Target, a PadR family transcriptional regulator from a Gemmatimonadota bacterium: MGKYLLGEFEHLVLLTIIRLGDSAYGVSITNDLTAQTGKEVAQAATYLTLRRLEEKGWITGSAGEATAKRGGRVKRYYRITHAGLARVKESRDTLLSMWSGIGEQLS

Starting binder, a nanobody (VHH) of 115 residues: QVQLQESGGGLVQAGGSLRLSCAVSGITVSDAFTYWYRQAPGKQRELVAIIDTNGGADYADSAKGRFTISRDNTKNTVYLQMDNLKPEDTAVYYCNAEEGGVDYWGQGTQVTVSS

In silico complex, binder last:
């Protein structure tokens, strides 16, 4: 069961990539995860997850153009694929279904 | 010119240990994200470990608790300490560094774990 759903951190990383749009790269993803979750997120954990998601074909990475402001350093930007989006929607729908009817018990 | 050269592979008995080295030239390892990958015959290459620019590390589930990635900035070298080796750890191990959005790969070093 769990093998066919996104891991919790994978899910969060994919959501962050969607939220960041054209600005999704390793550092910005890590910073947004920290900001949105209120938890310390290590860059190593983010980059490990990004490589796995890319290998699964759920995201794509591409080199961005260098900018003069940063001395011409290139960043690897990420975008979600159709397959990745399908996995996010499937995981969301499963979780929403499981949340159904238990809200009062959690109050 | 950027070059990564793995070494330290070999034949070892199950339960044994090996330390792999990735000697890097042409870039500074502390400015790079460095990964260890492995590929067993007939299988897809899999990510094993990462060390980030700040020295933070993370591991695949299969490596956690048994493998340790580290970096020596004075030697410009990244290491993978592999303990309690199992036959399923048999693979070619590759060093990969990402710097400035560009990936650099080594040639690989064979690790063979006999039962």
């Amino acid at each position: 069961m769990g093998k066919y759903l996104l891991g919790e951190f994978e899910h969060l990383v994919l959501l962050t990539i969607i939220r960041l749009g054209d600005s999704a790269y390793g550092v910005s993803i890590t910073n947004d995860l920290t900001a949105q979750t209120g938890k310390e997120v290590a860059q190593a954990a983010t980059y490990l997850t990004l490589r796995r998601l890319e290998e699964k074909g759920w995201i794509t990475g591409s080199a961005g153009e260098a900018t003069a402001k940063r001395g011409g350093r290139v960043k690897r930007y990420y975008r979600i694929t159709h397959a990745g989006l399908a996995r996010v929607k499937e995981s969301r729908d499963t979780l929403l279904s499981m949340w159904s009817g238990i809200g009062e018990q959690l109050s | 010119q950027v070059q990564l050269q793995e070494s330290g592979g070999g034949l070892v008995q199950a339960g044994g240990s090996l330390r792999l080295s990735c000697a890097v030239s042409g870039i500074t390892v502390s400015d790079a994200f460095t990964y260890w990958y492995r590929q067993a015959p007939g299988k897809q290459r899999e990510l094993v470990a990462i060390i980030d620019t700040n020295g933070g590390a993370d591991y695949a589930d299969s490596a956690k608790g048994r493998f340790t990635i580290s970096r020596d900035n004075t030697k410009n070298t990244v290491y993978l300490q592999m303990d309690n080796l199992k036959p399923e750890d048999t693979a070619v191990y590759y060093c990969n560094a990402e710097e400035g959005g560009v990936d650099y790969w080594g040639q690989g070093t064979q690790v063979t774990v006999s039962s």

The site centers on a target helix bearing Q43, A44, A45, Y47, L48 and R51, with a loop from R73 to R76 nearby. Binder residues F33, L47, I50, D52 and D58 cover the stretch from Q43 to L48. The target's R51 takes hydrogen bonds from binder Y35, Y37 and N96, and forms salt bridges with E98 and D103.

Numbering is sequential along each chain and follows no antibody scheme. All changes are in the binder, and each variant is compared with the parent, the best design so far. Every structure and outcome here is computed, and binding has not been measured.

## I50V + G100M

I50 in CDR2 lies against target A44, Y47 and L48, while G100 in CDR3 grazes R73 and V74. The pair is disfavored by the calculation. The variant has no reliable placement, so its contacts are unknown. Valine is one carbon shorter and may fill the hydrophobic patch less well, though methionine could also be responsible.

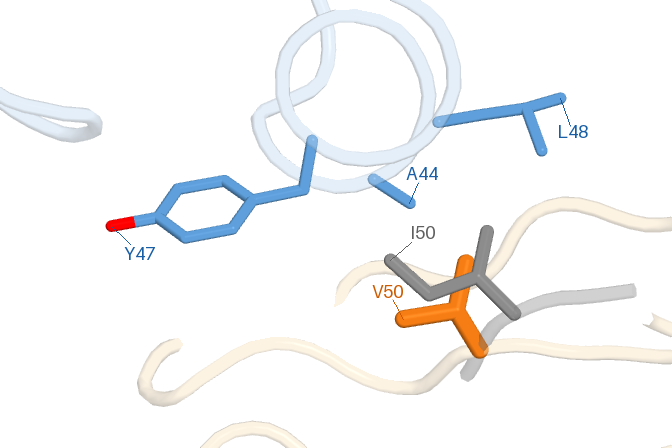
I50V near target A44, Y47 and L48, with the old side chain gray, the new one orange and the target blue. Dashes in these pictures mark polar contacts in a single prediction; the description keeps to bonds found in a majority of the models.

## Y35Q + D52L + G100V

Y35 in CDR1 rests on target R51 and hydrogen-bonds to it. D52 in CDR2 touches Q43 and A44, bonding to the A44 backbone, and G100 skims the loop. Predicted affinity falls sharply, and no clear binding mode emerges. Losing the aromatic ring beside R51 is one possible cause.

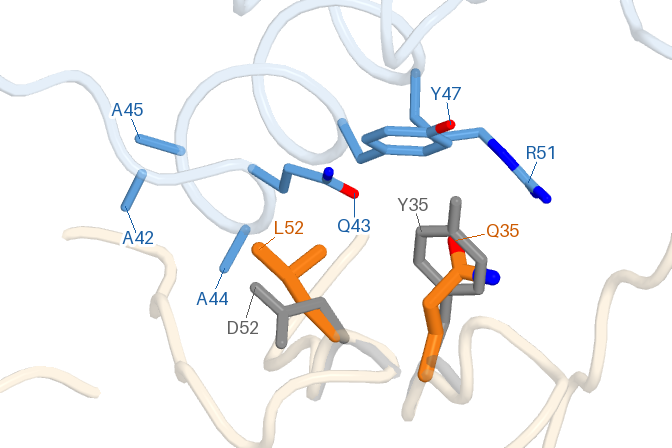
D52L and Y35Q laid onto the parent's pose, near target Q43, A44, Y47 and R51.

## Y35G + D52E

The same Y35 and D52, partners of target R51 and of Q43 and A44, change again. This is expected to hurt badly, and the complex is too uncertain to inspect. Glycine offers R51 no side chain, and the longer glutamate may fit poorly against the helix.

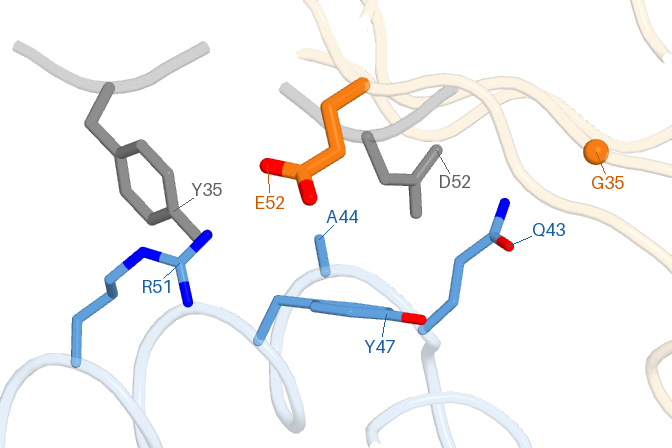
D52E and Y35G beside target Q43, A44, Y47 and R51.

## F33G + D52A + E99Y

F33 in CDR1 contacts target Q43 and Y47, D52 bonds to the A44 backbone, and E99 in CDR3 brushes R73. Predicted affinity falls, with no trustworthy pose. Shrinking both 33 and 52 may leave this end of the helix poorly covered.

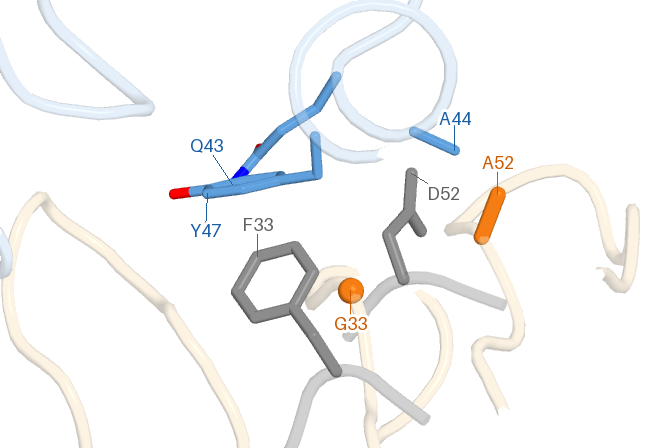
D52A and F33G beside target Q43, A44 and Y47.

## F33L + D52E + D103W

F33 and D52 share target Q43, and D103 in CDR3 pairs with R51. The calculation strongly disfavors the variant and cannot place it reliably. Tryptophan puts a bulky neutral ring where a salt bridge was, a plausible cost that cannot be separated from the other changes.

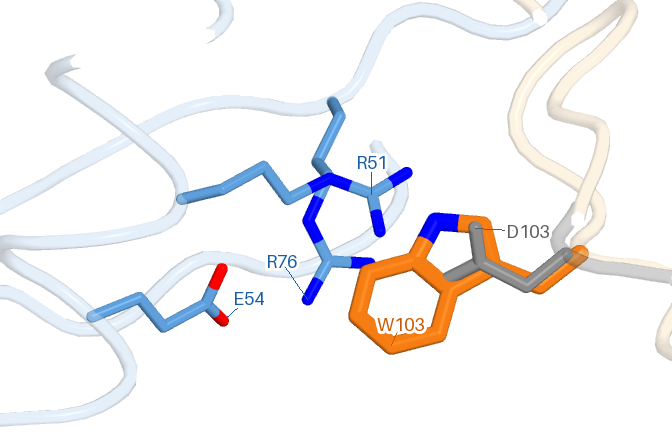
D103W laid onto the parent's pose, near target R51, E54 and R76.

## D58Y + D103I

D58 in CDR2 sits against target A44 and A45, and D103 helps balance the charge of R51. A large drop in predicted affinity follows, and the binder's position is unresolved. Isoleucine cannot form the salt bridge, and tyrosine may be too large so close to the helix.

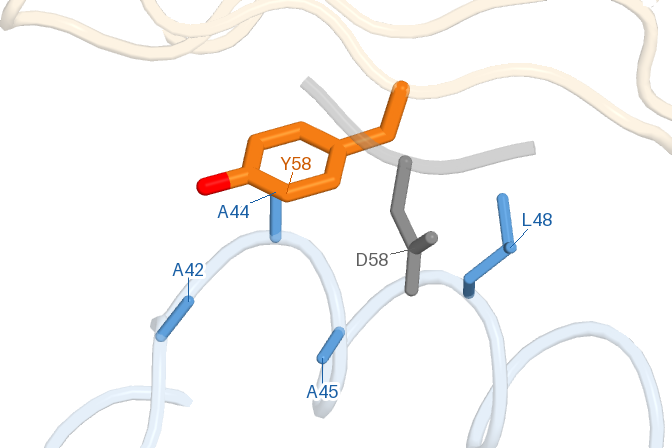
D58Y beside target A42, A44, A45 and L48.

## D58N + Y59I

D58 touches target A44 and A45, while its neighbor Y59 only just reaches L48 and R52. Together the changes are expected to hurt considerably. No dependable pose results, and the parent's modest contacts here do not explain so large an effect.

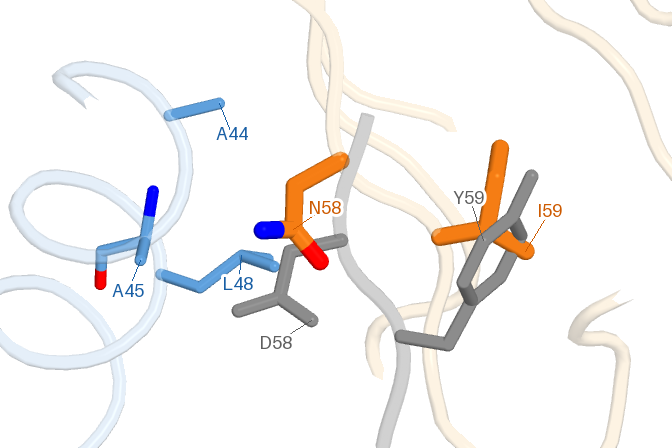
D58N and Y59I near target A44, A45 and L48.

## Y35D + E98T + G101D

Y35 and the CDR3 residue E98 both hold target R51, and G101 lightly touches A63, V74 and R76. The set is heavily disfavored by the calculation, which finds no convincing arrangement. R51 loses two partners, and the added aspartates apparently cannot stand in for them.

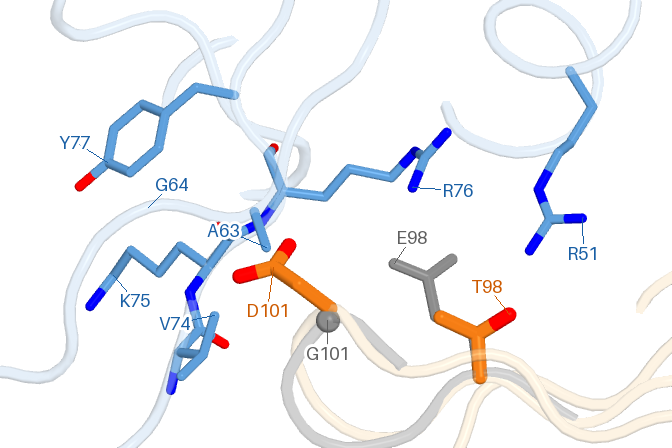
G101D and E98T laid onto the parent's pose, near target R51, A63, V74 and R76.

## N96S + E98D

In CDR3, N96 hydrogen-bonds to target R51 and E98 forms a salt bridge with it. Predicted affinity falls steeply, leaving the docking uncertain. Both replacements keep their polar or acidic character but are shorter, which suggests that reach matters around R51.

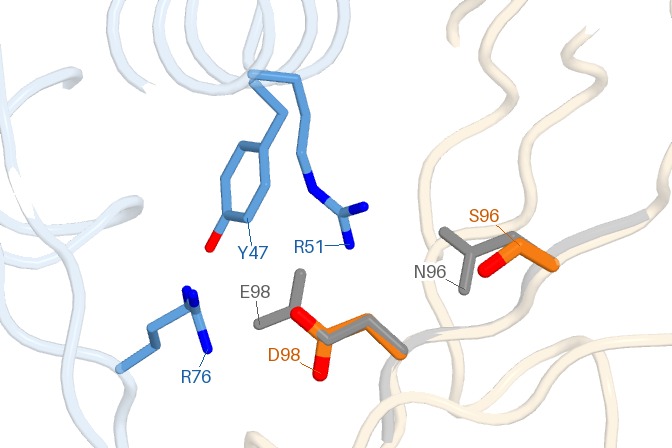
E98D and N96S laid onto the parent's pose, near target Y47, R51 and R76.

## G56F + A57T

G56 and A57 in CDR2 make only glancing contact with target A44. Enlarging them this way is expected to hurt greatly. There is no reliable structure to show why, although a rigid phenyl ring may be hard to accommodate here.

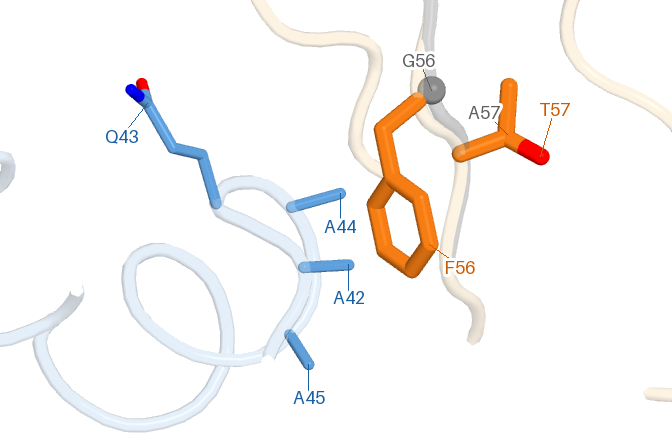
G56F and A57T laid onto the parent's pose, near target A42, Q43, A44 and A45.

## G100P + D103N

G100 skims target R73 and V74, and D103 pairs with R51. The calculation disfavors this variant by a wide margin and settles on no clear pose. Asparagine keeps aspartate's shape without its charge, while proline restricts the backbone, and either could be costly.

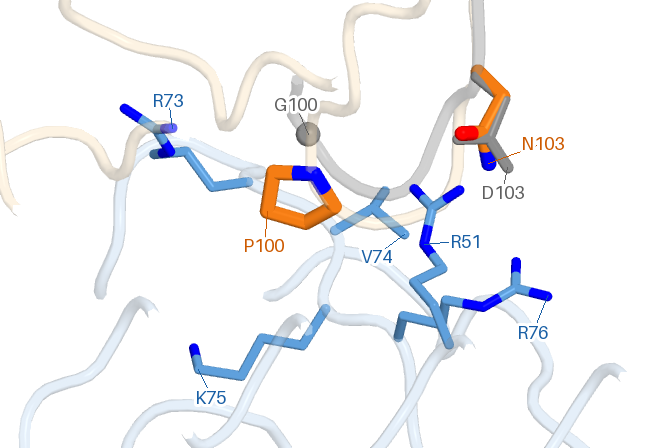
G100P and D103N laid onto the parent's pose, near target R51, R73, V74 and R76.

## T53Q + A57S + G101T

T53 in CDR2 has no consistent target contact, A57 grazes A44, and G101 lies loosely by A63, V74 and R76. Predicted affinity rises, and this variant becomes the parent.

T101 packs against target A63, V74, K75 and R76, and its backbone hydrogen-bonds to that of V74. Q53 just reaches Q43, and S57 stays marginal. Threonine's compact branch, which adds a foothold beside the helix, is the likeliest contributor, though it is not tested alone.

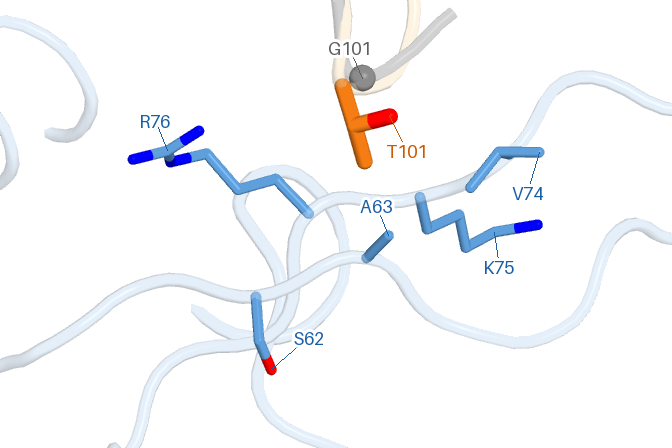
G101T beside target S62, A63, V74, K75 and R76.

## F33Y + G56S + E98Q

F33 lies on target Q43 and Y47, G56 brushes A44, and E98 pairs with R51. Against the new parent, the variant is strongly disfavored by the calculation and lacks a credible pose. Glutamine keeps glutamate's length but is neutral, hinting that charge matters at 98 as well as reach.

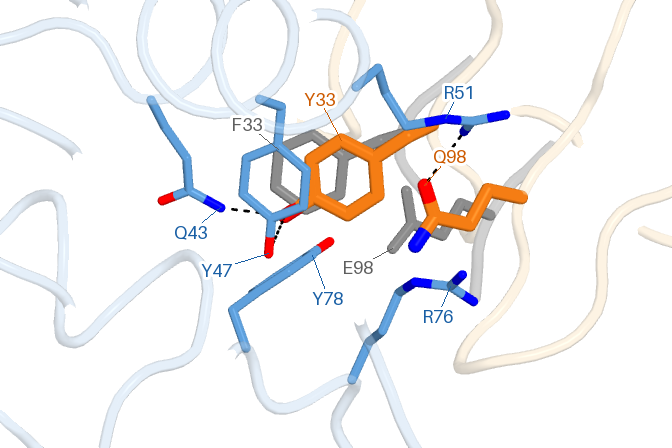
E98Q and F33Y near target Q43, Y47, R51 and R76.

## D31T + D103P

In this parent, D31 in CDR1 rests against target R73 and forms a salt bridge with it, and D103 has its salt bridge to R51. Predicted affinity falls a long way, and the placement becomes unreliable. Removing two acids that face arginines is a likely reason, and proline may also distort CDR3.

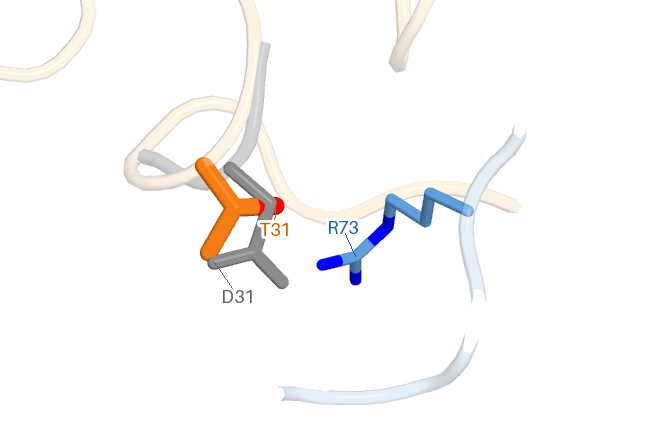
D31T laid onto the parent's pose, beside target R73.

## F33N + G56Q

F33 covers target Q43 and Y47, while G56 hardly meets A44. The pair is favored by the calculation, and both changes are carried forward.

N33 keeps only the Y47 contact, and Q56 hydrogen-bonds to the backbone of Q43. Binder D52 shifts its packing from Q43 to Y47, and E98 and D103 each gain a salt bridge with target R76. Glutamine's long polar arm may supply a bond that the earlier phenylalanine and serine could not, but the gain could also come from N33 and the rearranged contacts.

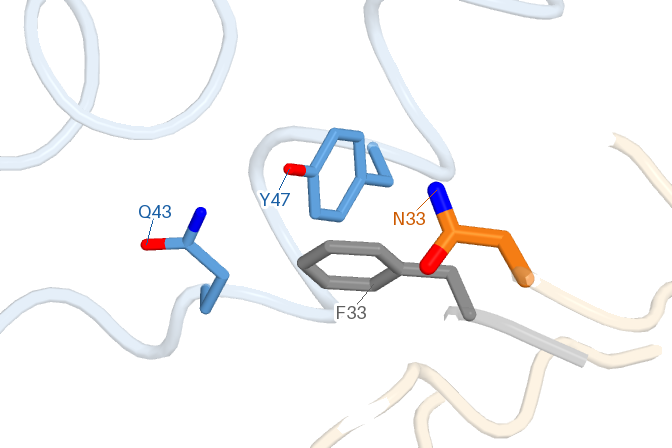
F33N beside target Q43 and Y47.

## D52I + D58S

D52 now bonds to the backbone of target A44 and touches A44 and Y47, while D58 contacts A44, A45 and L48. These changes are expected to help, and the variant takes over as parent.

I52 packs against Q43, A44 and Y47, and S58 against A44 and L48. Binder Q56 adds a bond to the A44 backbone, apparently taking over D52's role. N33 leaves Y47, and I50 leaves A44. Removing two charges from a largely nonpolar surface probably helps. Leucine and alanine at 52 appeared in disfavored variants without Q56, so the benefit may depend on context.

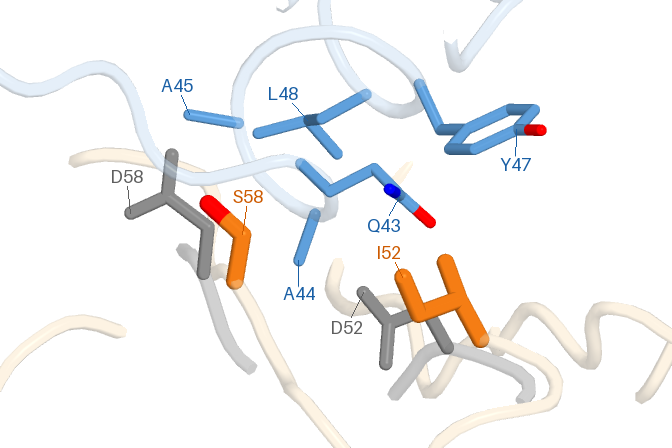
D52I and D58S beside target Q43, A44, A45, Y47 and L48.

## Q53T + Q56G + T101G

Three positions return to their starting residues. In the parent, Q53 grazes target R73 and Q56 bonds to the Q43 and A44 backbone. T101 packs against S62, A63 and R76, with a backbone hydrogen bond to R76. Predicted affinity falls sharply.

T53 has no stable contact, G56 only brushes A44, and G101 keeps just the backbone bond. Binder E98 loses both salt bridges and Y37 its bond to R51, although Y35 regains one. Giving up the footholds at 56 and 101 seems to loosen the center of the interface too.

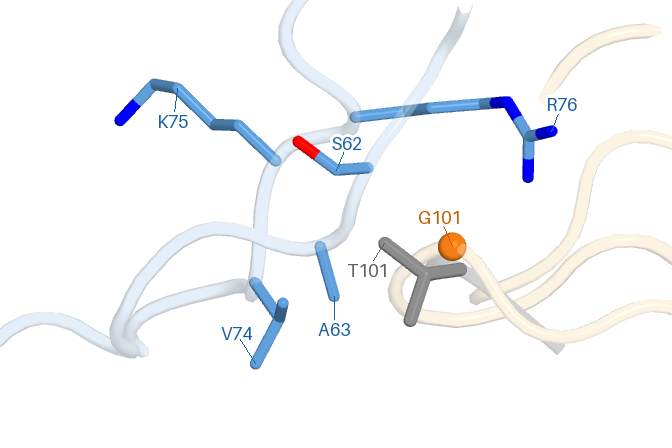
T101G beside target S62, A63, V74, K75 and R76.

## I52D + T101N

I52 lies against target Q43, A44 and Y47, and T101 against S62, A63 and R76. The calculation disfavors the pair, so the parent stays.

D52 touches only A44 and recovers its backbone bond there, while Q56 loses its own. N101 touches only A63 and no longer bonds to R76. Binder N33 and I50 regain Y47 and A44 respectively, but Y37 loses packing against target E55, as L47 does against R51. Both replacements cover less of the target, which probably accounts for the decline.

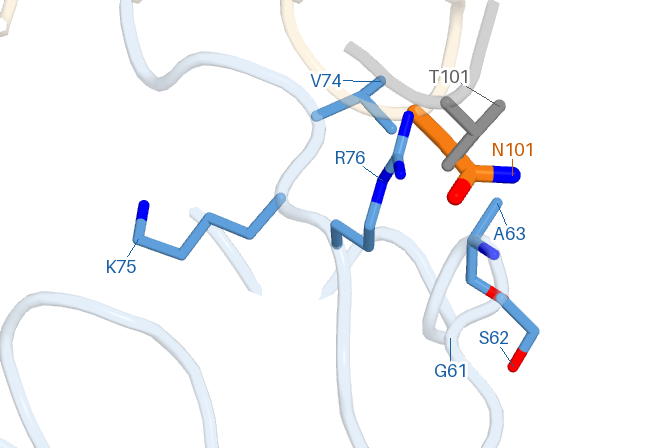
T101N beside target S62, A63, V74, K75 and R76.

## The best design and what the target wants

The best design carries F33N + D52I + T53Q + G56Q + A57S + D58S + G101T: QVQLQESGGGLVQAGGSLRLSCAVSGITVSDANTYWYRQAPGKQRELVAIIIQNGQSSYADSAKGRFTISRDNTKNTVYLQMDNLKPEDTAVYYCNAEEGTVDYWGQGTQVTVSS

Its predicted affinity is far above that of the start, though the modelled interface is only moderately certain.

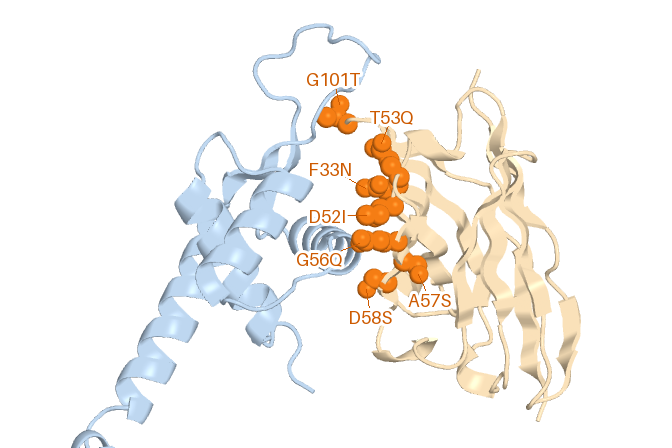
The final complex, with the target pale blue, the binder pale orange and the side chains that differ from the start as orange spheres.

The predictions favor a binder that surrounds target R51. Binder Y35 and Y37 pack against it, Y37 and N96 hydrogen-bond to it, and E98 and D103 pair with both R51 and R76. Y37 also bonds to E55.

Along target A44, Y47 and L48, the favored surface is uncharged: aliphatic L47, I50 and I52, and a small serine at 58. A long polar side chain at 56 reaches the Q43 and A44 backbone. At 101, threonine fits against S62, A63 and R76 more fully than glycine or asparagine.

The predictions argue against losing the ring at 35, shortening 96 or 98, or removing the charge at 98 or 103. Bulky rings at 56 or 58 and replacements for G100 also appear only in disfavored variants. Every variant combines changes, so these preferences are inferred from groups and remain uncertain for any single residue.